# Minibinder variants against a peptidoglycan binding-like domain protein

The starting design was a 70-residue helical minibinder that lay across the helices of its target, a peptidoglycan binding-like domain-containing protein from Cyanophyceae. All structures and effects on binding described here were computed rather than measured, and may be mistaken.

Target sequence: MTNYKNSEIRSILNGLGYRSHLNSNDLDFPISQDESDLTDEPTRKAIMKFQVDYDLTVDGVVGQQTMAKMQEEMNVLHEELNWIMGTNISLDQPFYGRKTINAVQQFQRRYIITIDGLASFALREELFETLQDNAQATSTNTAVI

Starting binder sequence: HIDLNELSLSELKRFKRRLAIRHAEFVKRHGGTEPEKIASQAAFLAMLKAKIERIESGEELDGEQLRRRR

A model of the two together, with the target as the first chain:
Amino acid sequence: MTNYKNSEIRSILNGLGYRSHLNSNDLDFPISQDESDLTDEPTRKAIMKFQVDYDLTVDGVVGQQTMAKMQEEMNVLHEELNWIMGTNISLDQPFYGRKTINAVQQFQRRYIITIDGLASFALREELFETLQDNAQATSTNTAVI
Amino acid sequence: HIDLNELSLSELKRFKRRLAIRHAEFVKRHGGTEPEKIASQAAFLAMLKAKIERIESGEELDGEQLRRRR
């Protein structure tokens, strides 16, 4: 497990749809360069929304449990994108970066929806449905010794 | 396209665990409003669980084992 920098936490919250561009000074939204403490109101509200969604303690603070859940969520997103779009995004230290944005945009372009590079809840639902539709689950290889 | 038979056991377990998180999120947001999608997701996770169990029991080979036999 890797501790995220504050800019990485902001980028994850941005990319997953918990912060708006209008409430951010990020020049390369959803990617953030802002390392300031996570105490500004838009960031604190975004953390609390994330905590509600994942049944964590809702305190607006990225502690160990919240950080681990962010890592888990980013791993799921990256694995889904790698599977569906054929990308090779790292699963070891997952954060919302340029490879993430590009893969999300490729997926969005395929379905002719808003191409903003954001993996909001609605996009993540479409990823799950796409995985189910595309997975070959109807045959089982029998062990051959 | 995605071929579950090409995944190693560890890849399958990681994939199932992470999709279970997606399912729980979906159930929380859509509870009583999307019963068909919730059931479909649950069936998919159950299929993954069954596949993992067959590989662990030796009834089935995972993708890594299949590649090694070539």

Helix 1 supplied much of the interface. Its R14 and R18 formed salt bridges with target E79, and its R22 with target E73 and E80. Binder F15 rested against target W83 and L131, and binder L19 against target F128. Helix 2 followed the target from F128 to A135, while the binder's N-terminal loop reached target W83, L131 and A135. A later binder loop met the target's C-terminal tail.

Each variant carried one binder edit and was compared with the working design, meaning the best-ranked sequence up to that point.

## The loops and helix 2

E to L at position 59 left predicted affinity about the same, and the edit was not kept. In the later loop, binder E59 had made a backbone-to-backbone hydrogen bond with target A143, whereas leucine had no consistent contact. This link to the tail therefore appeared to contribute little.

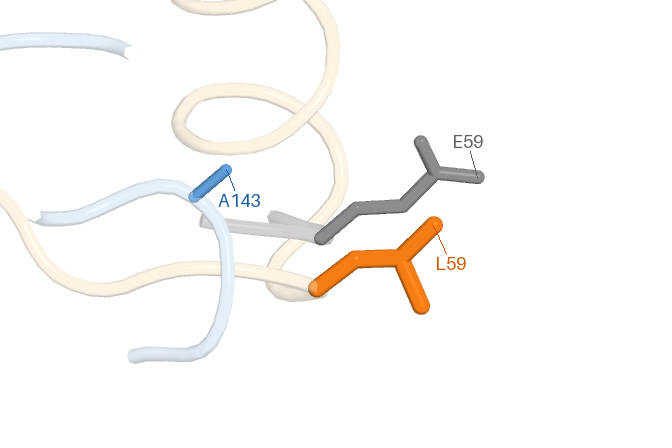
E to L at position 59, with the old side chain in gray, the new one in orange and target A143 in blue. Throughout, dashed lines are the polar contacts of just the one model drawn; the text goes by what most predictions agree on, which may be fewer bonds.

With F to L at position 44, the variant ranked worse, so phenylalanine stayed. Its ring on helix 2 had covered target Q132 and A135, but leucine reached only Q132. Binder S40 also lost its hydrogen bonding to Q132, and binder R18 its contact with target N75, although binder F15 picked up A135. The smaller side chain probably seated helix 2 less well.

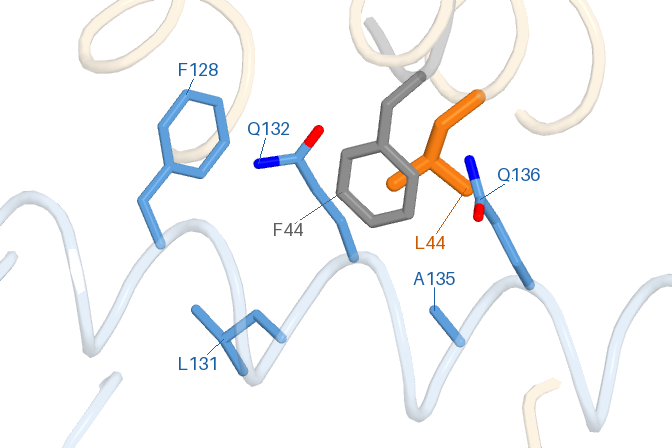
F to L at position 44, shown with target F128, L131, Q132, A135 and Q136.

L to Y at position 4 was predicted to weaken binding and was set aside. Both residues lay against target A135 from the N-terminal loop, so the contacts did not explain the difference. A bulky ring with a polar hydroxyl may have suited this spot less well than a compact aliphatic group.

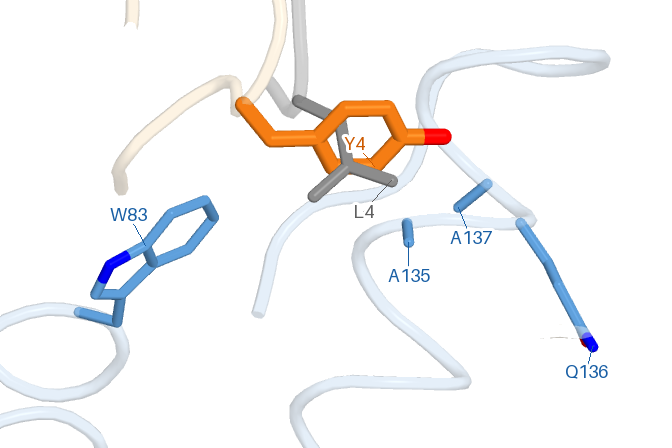
L to Y at position 4, shown with target W83, A135, Q136 and A137.

Next door, D to L at position 3 made no appreciable difference to the ranking, and the starting sequence remained the working design. The aspartate had no regular partner on the target, and leucine only grazed target T138. A new contact between binder L19 and target L131 brought no evident benefit.

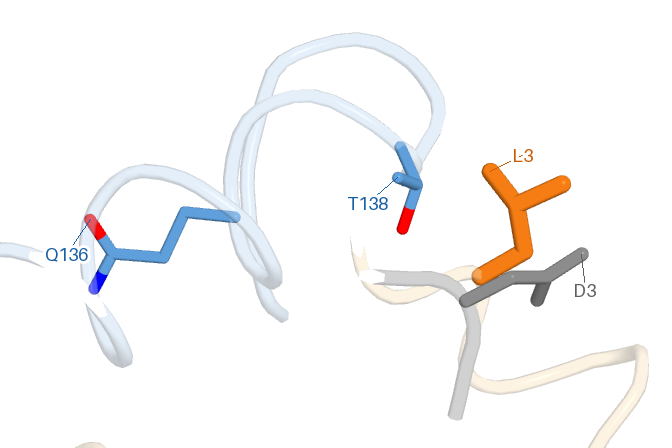
L replacing D at position 3, shown with target Q136 and T138.

## The target's F128 surface and the binder's N-terminus

Predicted affinity increased with L to F at position 19, and this variant became the working design. Leucine on helix 1 had touched target F128, while phenylalanine spanned both F128 and Q132. The larger ring plausibly filled the space beside the target's aromatic side chain more fully.

The N-terminal loop also engaged more closely. Binder I2 gained contact with target A135, and backbone hydrogen bonds joined binder I2 to target N134 and binder L4 to target Q136. Binder R18 lost contact with target N75. Part of the benefit may thus have arisen away from the edited residue.

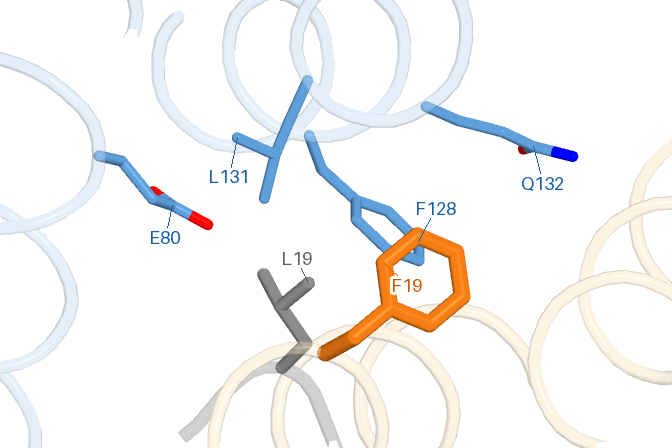
L to F at position 19, shown with target E80, F128, L131 and Q132.

H to K at position 1 ranked about level with the working design and was not carried forward. Either residue leaned on target Q136, suggesting that the tip of the chain did not depend on the histidine ring.

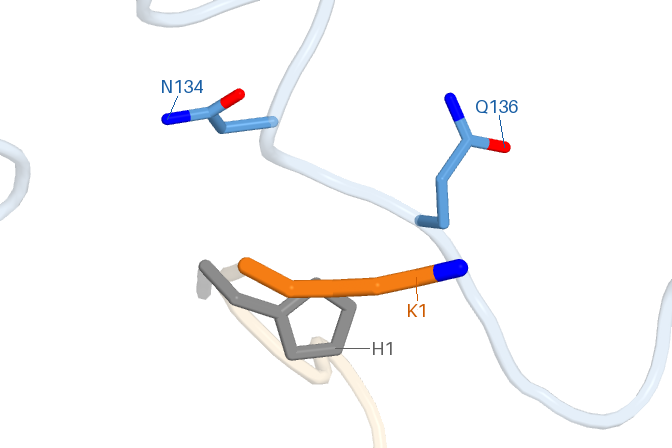
H to K at position 1, shown with target N134 and Q136.

Q to M at position 41 decreased predicted affinity, so glutamine was retained. Both side chains on helix 2 met target F128, and no change in contacts accounted for the result. Methionine often sits well against aromatic rings, but the polar amide may have better suited a position near target E129 and Q132.

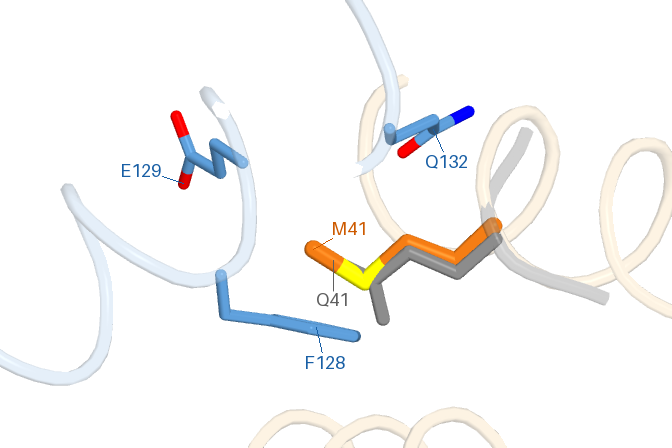
Q to M at position 41, shown with target F128, E129 and Q132.

## The target's Y54 patch and the ends of the binder

K to L at position 28 was predicted to strengthen binding, and it joined F19 in the working design. Near the end of helix 1, lysine had formed a salt bridge with target D55 and hydrogen bonds to the backbone of target V52 and D53. Leucine instead nestled against target Y54 and D55, while binder E25 came near the similarly charged target E72. Exposed polar interactions compete with water, which may explain why the lysine's were dispensable.

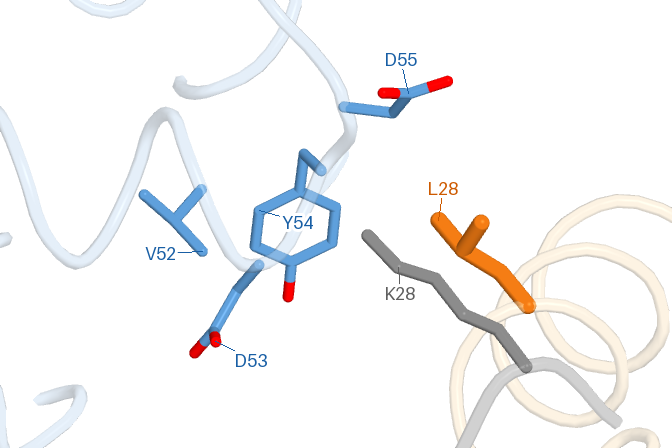
K to L at position 28, shown with target V52, D53, Y54 and D55.

The variant with L to S at position 4 ranked far worse and was dropped. In the working design, leucine lay along target A135, Q136 and A137, with a backbone hydrogen bond to Q136. Serine merely brushed A135. Binder I2 also lost its backbone bonds to target N134 and Q136, and binder N5 its bond to the backbone of target S139.

New contacts from binder H1, D3 and F44 to target W83, T138 and Q136, respectively, did not compensate. The leucine side chain seemed to hold the loop where its backbone could pair with the target's.

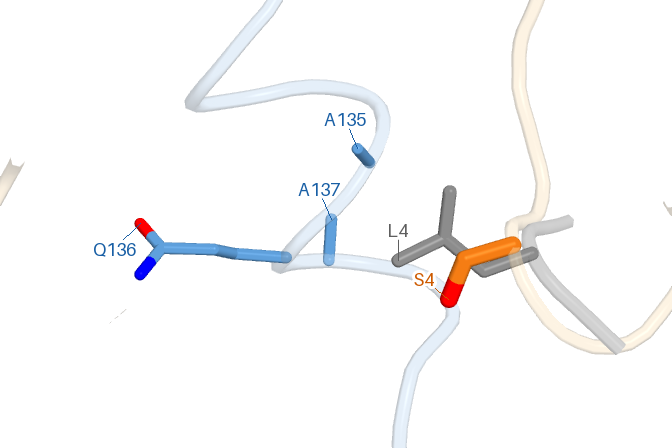
L to S at position 4, shown with target A135, Q136 and A137.

After L to I at position 28, predicted affinity was essentially unchanged, and leucine stayed. Isoleucine did not maintain the contacts with target Y54 and D55, and binder L61 lost a backbone hydrogen bond to target N141. Leucine's advantage over lysine was therefore hard to attribute to those particular contacts. Having an uncharged aliphatic residue here may have mattered more.

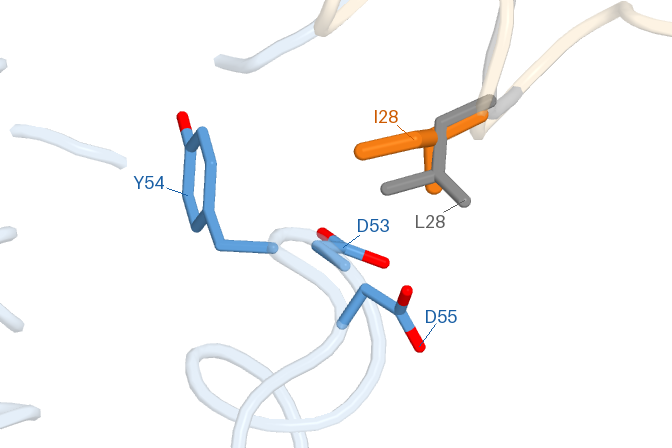
L to I at position 28, shown with target D53, Y54 and D55.

R to F at position 69, in helix 3, ranked worse and was not adopted. Arginine had only skimmed target V144, and phenylalanine found no lasting partner. Hydrogen bonds from binder N5 to target S139 and from binder E59 to target A143 disappeared, and binder E25 no longer sat near target E72. With so little direct contact, the effect was possibly indirect, through the binder's positioning or reduced positive charge.

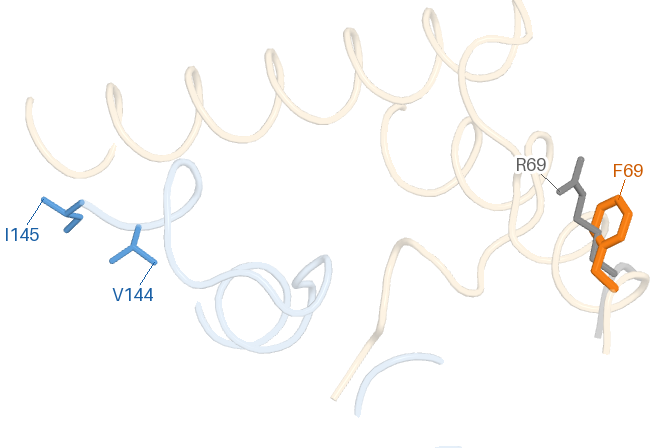
R to F at position 69, shown with target V144 and I145.

E to K at position 25 caused a large decrease in predicted affinity, so glutamate remained. It had rested against target Y54, close to the acidic target E72 and E73, where charge alone would have favored lysine. Yet lysine gained no salt bridge and scarcely reached Y54, and binder L28 lost contact with target Y54 and D55. Disrupted packing along this part of helix 1 probably outweighed any relief of repulsion.

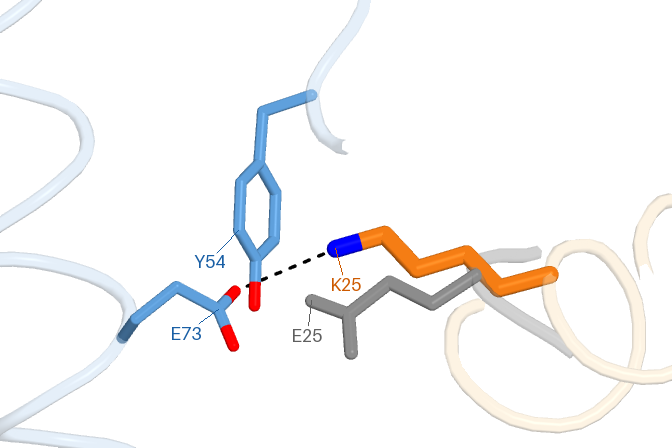
E to K at position 25, shown with target Y54 and E73.

L to G at position 4 was predicted to weaken binding greatly and was discarded. The variant could not be placed reliably on the target, so its contacts could not be interpreted. Glycine removed the side chain that had covered target A135 through A137 and likely made the loop more flexible, consistent with an anchoring role for leucine.

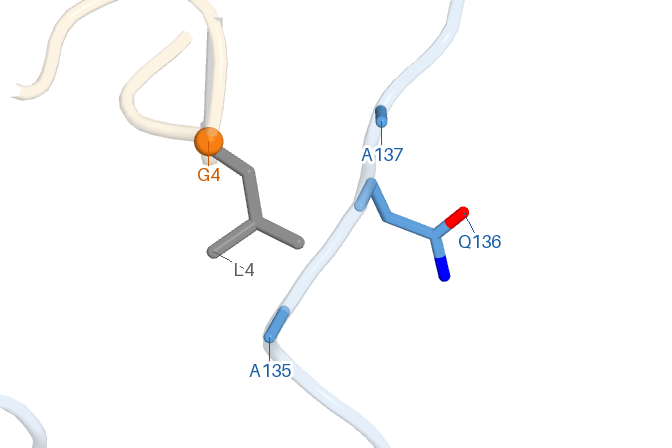
L to G at position 4, with the variant overlaid on the working design's pose beside target A135, Q136 and A137.

## The middle of helix 1

R to V at position 18 ranked better and entered the working design alongside F19 and L28. Arginine had touched target V76 and formed a salt bridge with target E79, whereas valine simply sat against E79. Binder L61 and L66 lost their contacts with target N141. Because binder R14 still paired with E79, the neighboring arginine may have been redundant, and a short side chain would have had less flexibility to lose on binding.

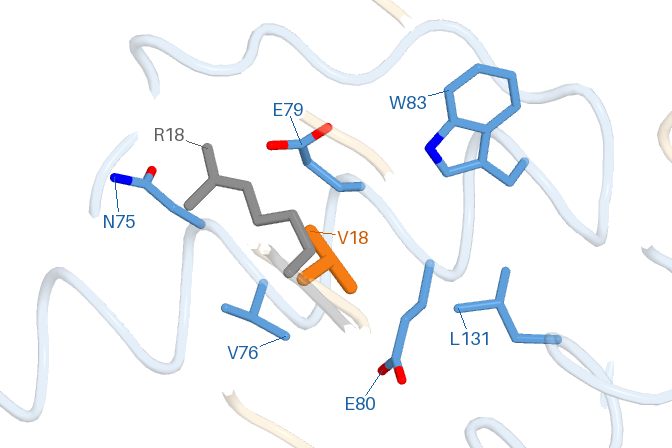
R to V at position 18, shown with target N75, V76, E79, E80, W83 and L131.

E to D at position 25 had little effect on predicted binding and was not retained. Like glutamate, aspartate contacted target Y54 and stayed near target E73. The position thus tolerated a shorter acid far better than it had tolerated lysine.

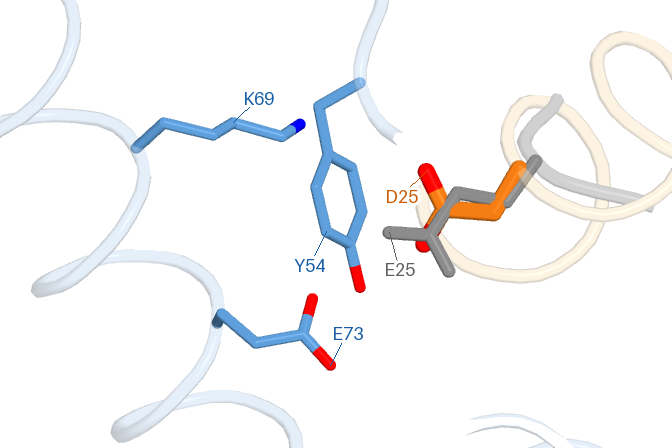
E to D at position 25, shown with target Y54, K69 and E73.

With H to Y at position 23, the ranking held about steady, and histidine stayed. Both rings made only glancing contact with target F128, so the larger one apparently added little useful surface. Binder L66 regained contact with target N141 without a clear benefit.

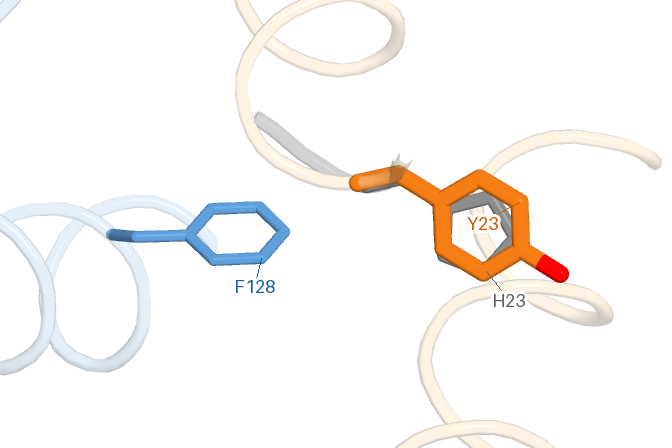
H to Y at position 23, shown with target F128.

## The complete interface

The best design combined L to F at position 19, K to L at position 28 and R to V at position 18. It ranked far better than the start, and its interface was predicted with confidence.

Final binder sequence: HIDLNELSLSELKRFKRVFAIRHAEFVLRHGGTEPEKIASQAAFLAMLKAKIERIESGEELDGEQLRRRR

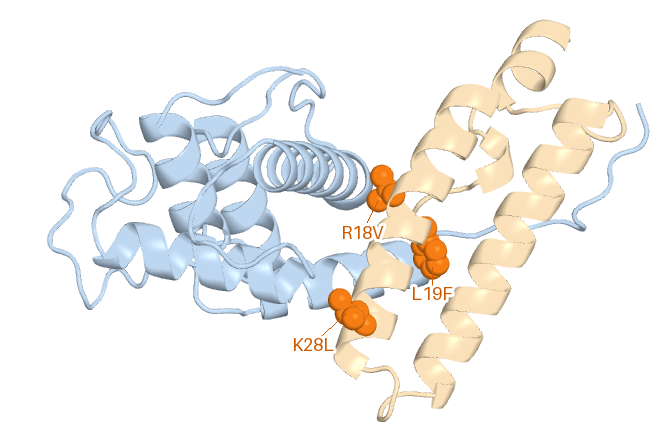
The whole final complex, with the target in pale blue, the binder in pale orange and side chains that differ from the start as orange spheres.

## What this target wants from a binder

The predictions favored aromatic coverage of the target surface from F128 to A135, with phenylalanine preferred to leucine at binder positions 19 and 44. They also favored leucine at position 4, where it and binder I2 paired their backbones with the target around N134 and Q136. On helix 1, the preferred residues were valine at 18, an acid at 25, and leucine or isoleucine at 28.

The modelled interface also retained binder F15 against target W83 and L131, and salt bridges from binder R14, R22 and K37 to target glutamates. These positions were never edited, so their importance was inferred from contacts alone.

The predictions argued most strongly against serine or glycine at binder position 4 and lysine at 25. They also disfavored tyrosine at 4, methionine at 41 and phenylalanine at 69. Despite the target's acidic surface, positive charge was not favored at positions 18, 25 or 28, and added hydrophobicity brought no predicted gain at loop positions 3 and 59.